Student: What are the two sequences?

Tutor: The target, a helix-turn-helix domain protein from Alphaproteobacteria: MSAPQIIRTPGGEELVVLPRAEYEALVDRADHQAEDADDTAIYDARKAELAAGGVVLPPEVSAAILRGESRLKAIRNWRDETQLHLNFKTGISQGYLSDLESGRRTGTPETIAKLAQALNVPVEWLS

The starting minibinder: SEEETRRKVEAFERFVAYATSLSKAGKITEEEALLLFYMFAEAVGKNGLEAVPRIMRIANKVAAQ

In silico complex, binder last:
Amino acid sequence: MSAPQIIRTPGGEELVVLPRAEYEALVDRADHQAEDADDTAIYDARKAELAAGGVVLPPEVSAAILRGESRLKAIRNWRDETQLHLNFKTGISQGYLSDLESGRRTGTPETIAKLAQALNVPVEWLS
Amino acid sequence: SEEETRRKVEAFERFVAYATSLSKAGKITEEEALLLFYMFAEAVGKNGLEAVPRIMRIANKVAAQ
Repeated sequence: MSAPQIIRTPGGEELVVLPRAEYEALVDRADHQAEDADDTAIYDARKAELAAGGVVLPPEVSAAILRGESRLKAIRNWRDETQLHLNFKTGISQGYLSDLESGRRTGTPETIAKLAQALNVPVEWLS
Repeated sequence: SEEETRRKVEAFERFVAYATSLSKAGKITEEEALLLFYMFAEAVGKNGLEAVPRIMRIANKVAAQ
């Protein structure tokens, strides 16, 4: 790619001459800048967790999330675990488990830790 | 709808194949591919197929490093 041409106006402004395709690419990139920054930040944060010994969800869990399952439900189903059996293991009621899986309630760190232990997964998978 | 879910699954399968090919070519790690699968699933599952270009841009950026 050659350097762009610069045209100076009588008022002292500088104008840049670009191929139309390059101009349209710049505009498209600017249009998506906020989204890409957000997505890059999420990606970078997760990658840093991996470098520090973090966790990576199984592809099967990702597929379930794609189909609309919450992370908790996807992991529970992946472990072949029922809400009833989790209630028995943890003391957390089926109604509360249902609320957590739907997002109607947010679990406390203690609740999340109990679920992670009962499901035999890292707590980070549920955070 | 059931048809929309089928289209999302097909798009996900194509994305998995693409990211796996990047991993086999050494352009991304296996851990990076798994992370991209998660990001795809979350974005497309919640927002629909219009989120696919966003995830493709991130995947291509990662592969170009």

Student: Where does the binder sit?

Tutor: Its three helices cover a target helix bearing Asp36, Asp39, Tyr43 and Arg46, a loop around Val56, and another helix running from Pro59 to Arg67. Structures and binding effects alike are predicted from modelled interfaces, not measured. Each trial edits the best binder so far, the incumbent, and is compared with it.

Student: What about L34F with V44Y, in helix 2? Leu34 touches target Val56 and Pro59, and Val44 touches target Leu66.

Tutor: Predicted affinity is lower. Phe34 keeps only Pro59, and Tyr44 finds no stable partner. Either ring may fit poorly.

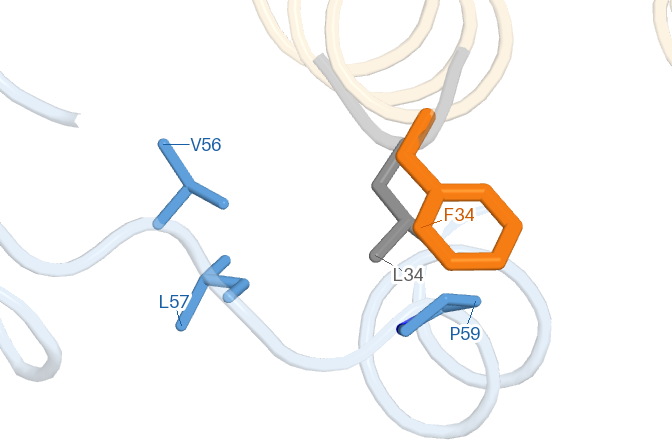
L34F near target Val56, Leu57 and Pro59, with the old side chain gray, the new one orange and target residues blue. The close-ups each come from a single predicted structure, whose polar contacts are dashed; the text goes by what most predictions agree on, which may be fewer bonds.

Student: And K61D, in helix 3? Lys61 just grazes target Thr40.

Tutor: The calculation disfavors it. Asp61 lies near target Asp36, so the two negative charges probably repel.

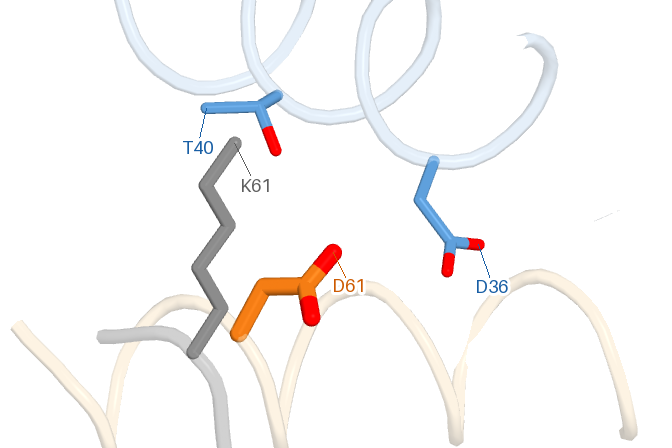
K61D beside target Asp36 and Thr40.

Student: Y38W replaces a helix 2 tyrosine that contacts target Leu57 and Ile65 and hydrogen-bonds to Arg71.

Tutor: This is predicted to be beneficial and becomes the incumbent. Trp38 lies against target Arg46, Leu57 and Trp125. Its broader ring may more than repay the lost hydrogen bond.

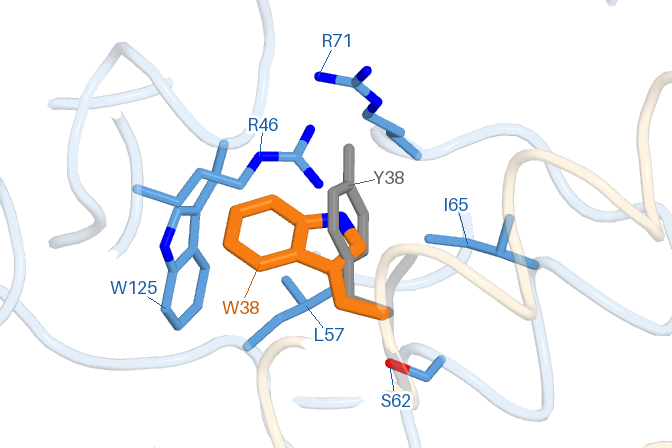
Y38W among target Arg46, Leu57, Arg71 and Trp125.

Student: What of F12V with L36Y? Phe12, in helix 1, rests on target Ala63 and Leu66, and Leu36 on target Tyr43.

Tutor: Predicted affinity is far lower, and the binder has no reliable placement. Valine may leave a hydrophobic patch uncovered, but Tyr36 could also be responsible.

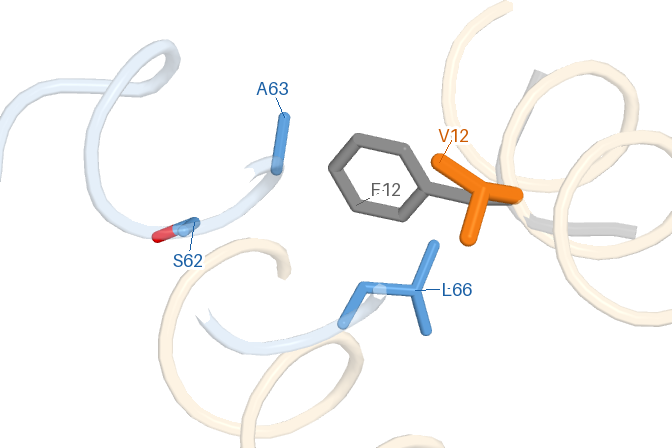
F12V laid onto the earlier pose, by target Ser62, Ala63 and Leu66.

Student: Then E32W with V62I? Glu32 hydrogen-bonds to target Tyr43 and forms a salt bridge with Lys47. Val62 also touches that tyrosine.

Tutor: The pair is predicted to be deleterious. Trp32 spreads over target Tyr43, Arg46, Lys47 and Leu50, and Ile62 keeps Tyr43. But the binder shifts, and its Leu35 and Leu36 leave the tyrosine. The added bulk seemingly cannot replace those contacts and the polar bonds.

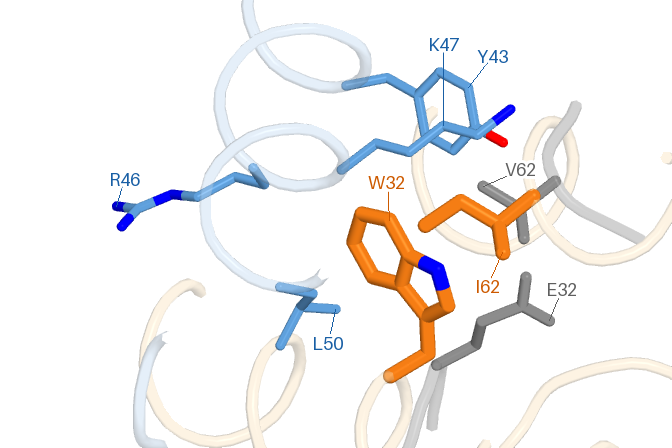
E32W and V62I around target Tyr43, Arg46, Lys47 and Leu50.

Student: R54E and R57V replace two helix 3 arginines, which between them form salt bridges to target Glu35, Asp36 and Asp39.

Tutor: They are strongly disfavored by the calculation. Glu54 brings negative charge close to Asp39, and Val57 holds nothing steadily. Repulsion and lost bridges probably both matter on this acidic patch.

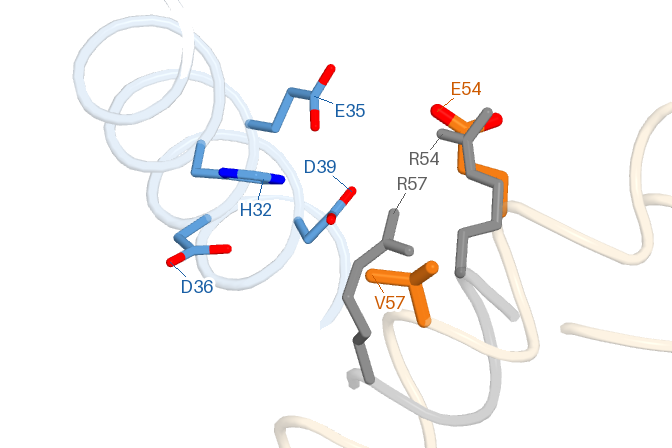
R54E and R57V facing target His32, Glu35, Asp36 and Asp39.

Student: How about F37L with A41L? Phe37 skims target Ser62, while Ala41 sits against Ser62, Ile65 and Leu66.

Tutor: Predicted affinity falls. Leu37 has no lasting contact, Leu41 loses target Ile65, and binder Trp38 leaves target Trp125. Leucine may be too large where alanine fits, though neither edit is isolated.

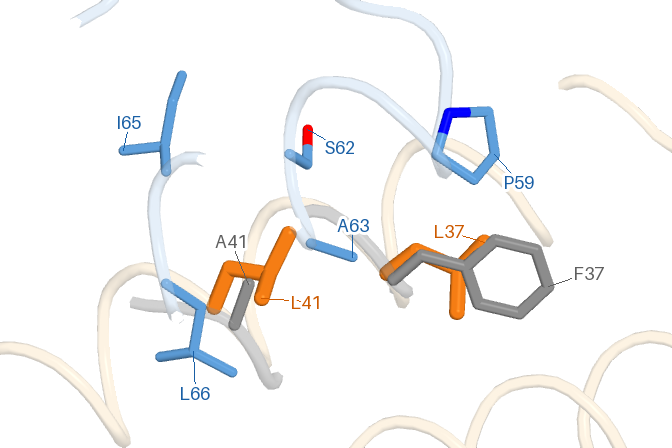
F37L and A41L near target Ser62, Ile65 and Leu66.

Student: Next, E32D with W38D. Glu32 bonds to target Tyr43 and Lys47, and Trp38 covers target Arg46, Leu57 and Trp125.

Tutor: The calculation favors this pair, and both edits carry forward. Asp32 keeps both bonds, while Asp38 forms a salt bridge with Arg46 and touches target Val56. The charge pairing may help, and position 38 evidently can do without a ring.

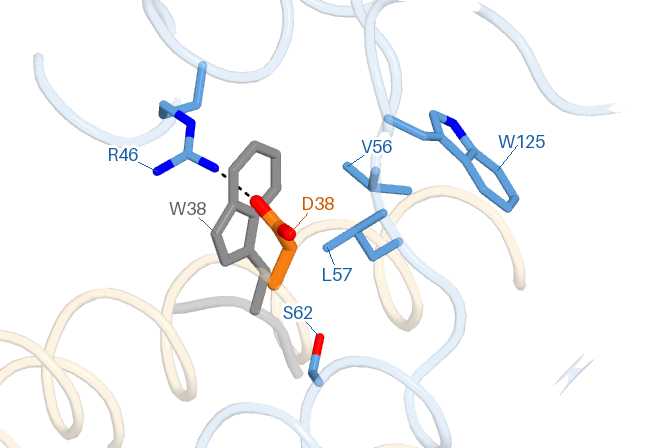
W38D near target Arg46, Val56, Leu57 and Trp125.

Student: And M39W with K61N? Met39 lies on target Tyr43 and Arg46, and Lys61 now bridges target Asp36 and Asp39.

Tutor: Together they are predicted to be deleterious. Trp39 retains only Tyr43, and Asn61 hardly reaches Asp36. A flexible methionine and a positive lysine plausibly suit these spots better.

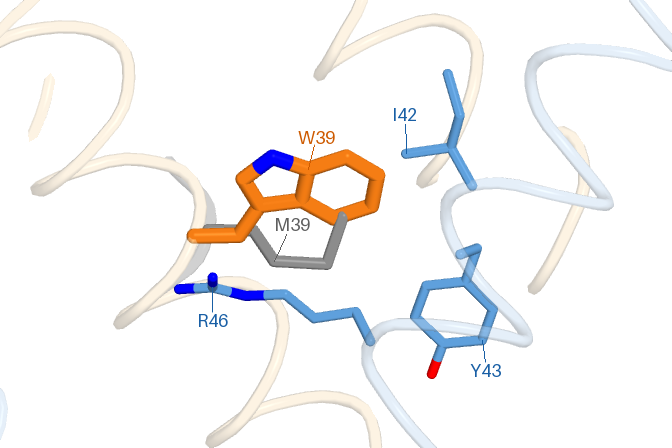
M39W beside target Ile42, Tyr43 and Arg46.

Student: What about F12V with L34F? Phe12 now spans target Pro59, Ser62, Ala63 and Leu66, while Leu34 only brushes target Val56 and Pro59.

Tutor: Predicted affinity drops sharply, with no trustworthy pose. Both trials containing F12V behave this way, which points toward the missing ring without proving it.

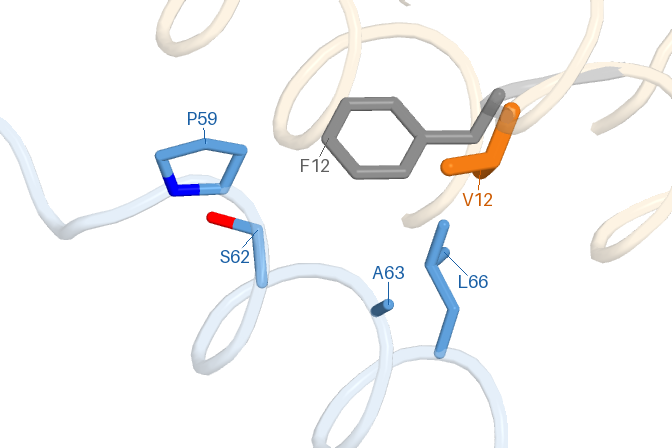
F12V laid onto the earlier pose, by target Pro59, Ser62, Ala63 and Leu66.

Student: G45N changes a glycine that scarcely meets target Leu66.

Tutor: It is predicted to be neutral, so the incumbent stays. Asn45 does touch Leu66, but a polar amide probably gains little against leucine.

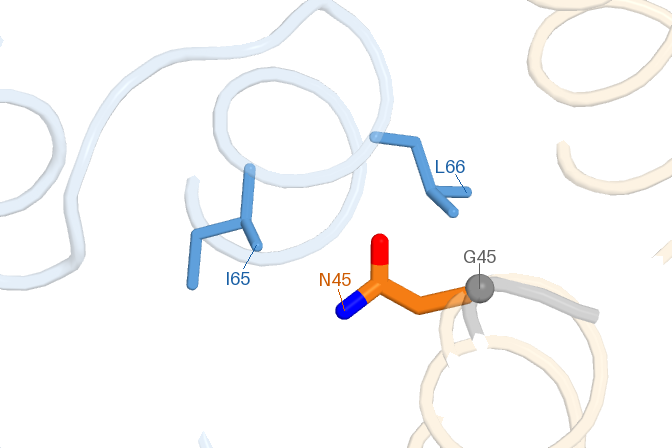
G45N near target Ile65 and Leu66.

Student: Then L34W with L35I? Leu34 lightly touches target Val56 and Pro59, and Leu35 sits on target Tyr43, Arg46 and Lys47.

Tutor: Predicted affinity is about the same, and neither is kept. Trp34 covers target Val56 through Pro59, and Ile35 adds target Leu50. Helix 3 loses contacts, including binder Arg57's bridge to target Asp39, which may offset the gains.

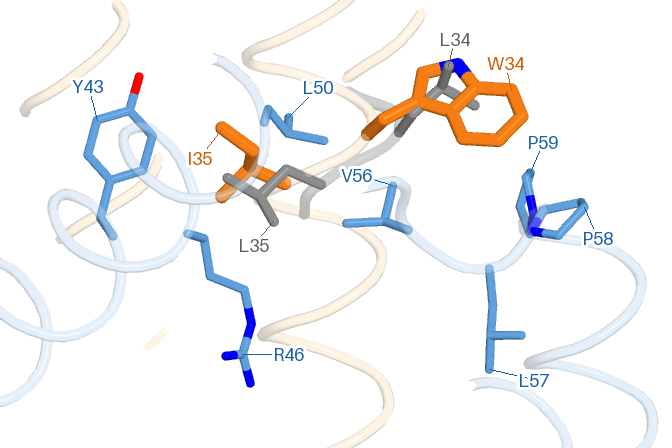
L34W and L35I along target Tyr43, Arg46, Leu50 and Val56 through Pro59.

Student: What of D38N with R54Q? Asp38 pairs with target Arg46 and touches Val56, and Arg54 pairs with target Asp39.

Tutor: Predicted affinity is higher, making this the incumbent. Asn38 keeps Val56 and hydrogen-bonds to target Leu57's backbone, while Gln54 hydrogen-bonds to Asp39. Well-placed amides can apparently replace these salt bridges, though the credit cannot be divided.

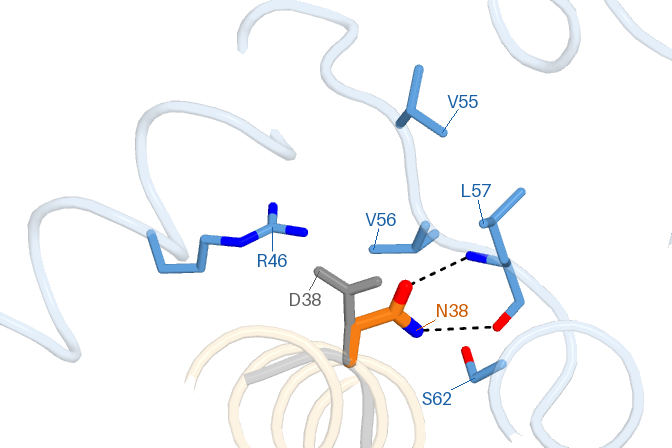
D38N near target Arg46, Val56 and Leu57.

Student: V16T alters a helix 1 valine resting on target Pro59.

Tutor: The calculation is indifferent, so valine stays. Thr16 only grazes the proline, suggesting that this contact contributes little.

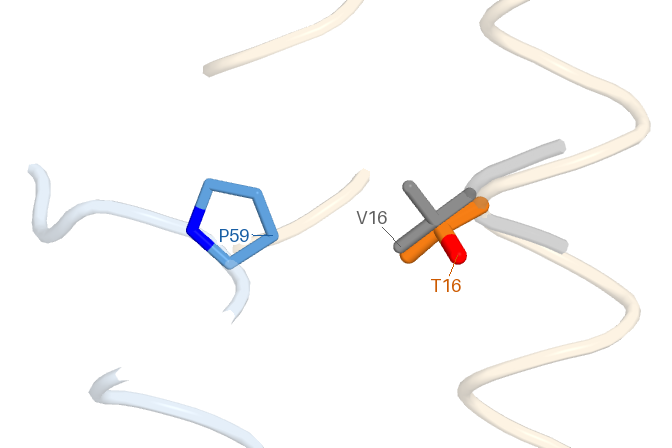
V16T beside target Pro59.

Student: And F12I with L35N? Phe12 covers target Pro59, Ser62, Ala63 and Leu66, and Leu35 meets target Tyr43, Arg46 and Lys47.

Tutor: These are predicted to be severely deleterious, and no dependable pose emerges. Shrinking one hydrophobic side chain while making another polar may weaken two anchors at once.

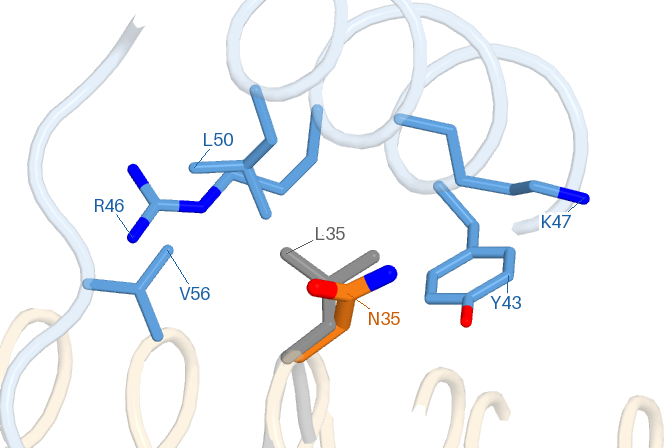
L35N near target Tyr43, Arg46 and Lys47.

Student: How about F12N with E42R? Phe12 has those same partners, and Glu42 forms a salt bridge with target Arg46.

Tutor: Predicted affinity is much lower. Asn12 retains only target Leu66. Arg42 finds target Glu49 but crowds the positive Arg46. Lost packing and repulsion are both plausible causes.

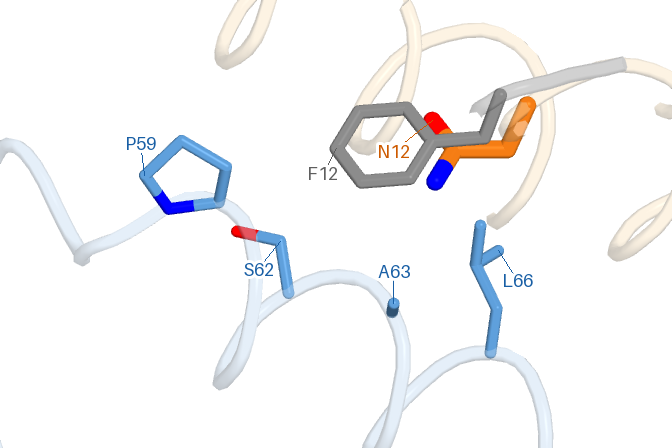
F12N by target Pro59, Ser62, Ala63 and Leu66.

Student: Then D32E with F37Y? Asp32 bonds to target Tyr43 and Lys47, and Phe37 now leans on target Pro59.

Tutor: The pair is predicted to be neutral and is not adopted. Tyr37 keeps Pro59, while Glu32 loses both bonds. The contacts don't explain why that costs so little.

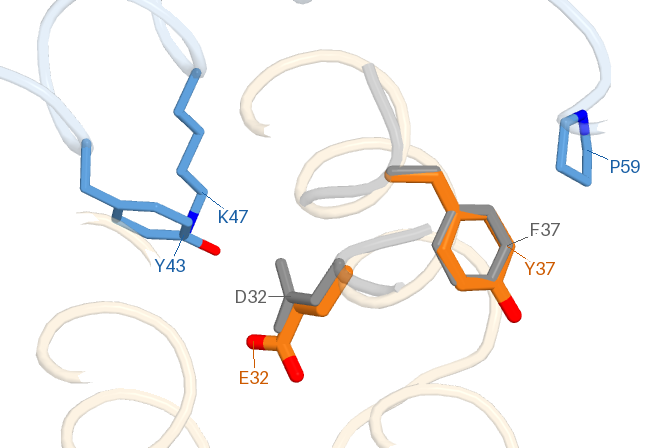
D32E and F37Y with target Tyr43, Lys47 and Pro59.

Student: What about L34S with V62W? Leu34 contacts target Val56, and Val62 contacts target Tyr43.

Tutor: The calculation disfavors them. Ser34 hardly meets Val56. Trp62 reaches target Tyr43 and Lys47, but binder Asp32, Leu35 and Leu36 all lose the tyrosine, perhaps crowded out by the large ring.

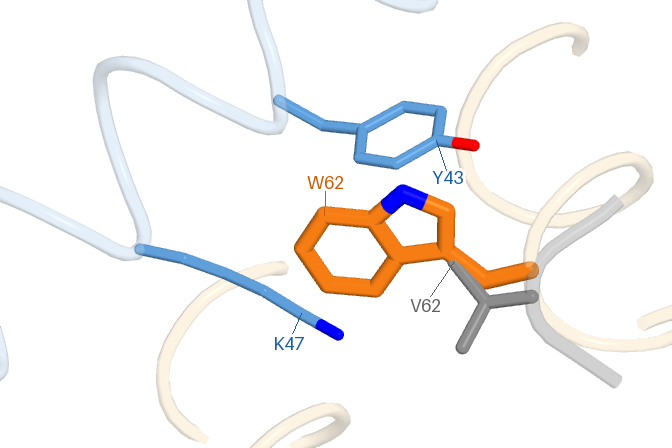
V62W against target Tyr43 and Lys47.

Student: And R14K? Arg14, in helix 1, has no regular partner on the target.

Tutor: Predicted affinity is essentially unchanged, so arginine stays. Lys14 has no partner either, and keeping the charge away from the interface likely changes little.

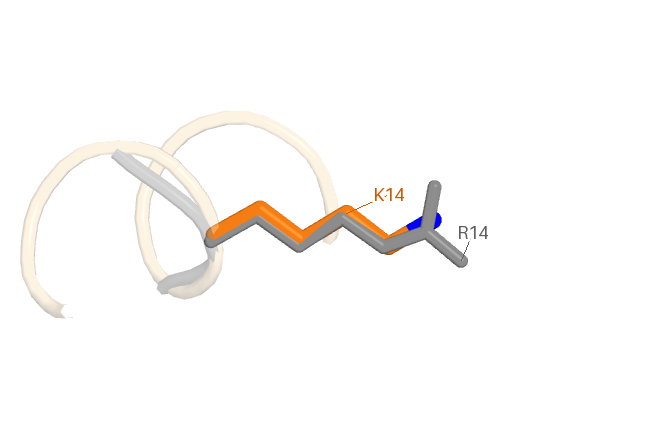
R14K, with no target residue close enough to draw.

Student: Which design is best overall?

Tutor: The one from trial 13, carrying E32D, Y38N and R54Q relative to the start. Its predicted affinity is far higher, and its interface is modelled with confidence.

Its sequence: SEEETRRKVEAFERFVAYATSLSKAGKITEEDALLLFNMFAEAVGKNGLEAVPQIMRIANKVAAQ

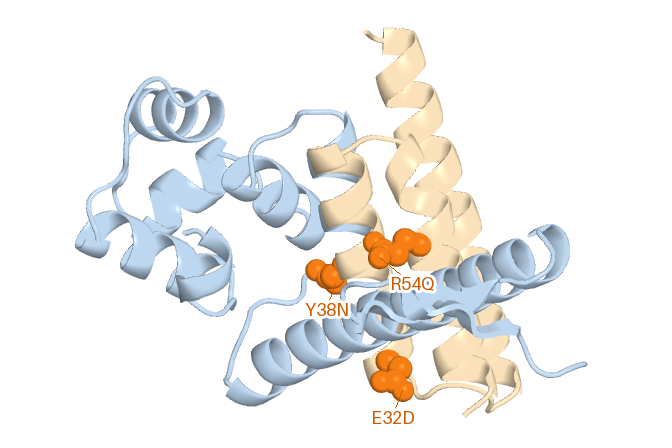
The final complex, target pale blue and binder pale orange, with side chains that differ from the start as orange spheres.

Student: So what does this target want from a binder?

Tutor: The predictions favor keeping Phe12 over target Pro59, Ala63 and Leu66. Every trial replacing it fares far worse, though always alongside another edit. Around target Tyr43, they favor moderately sized hydrophobic side chains at binder positions 35, 36, 39 and 62.

Binder Arg57 and Lys61 suit the acidic patch of target Glu35, Asp36 and Asp39, where a neutral hydrogen-bond donor serves at position 54. Binder Asp32 and Glu42 complement target Lys47 and Arg46. Position 38 accepts varied chemistry, with the best design using asparagine to reach the target's loop backbone.

The predictions argue against acids at binder positions 54 and 61, arginine at 42, and tryptophans crowding target Tyr43, although only K61D among these is tested alone. Extra contacts seem to help little when they displace existing ones.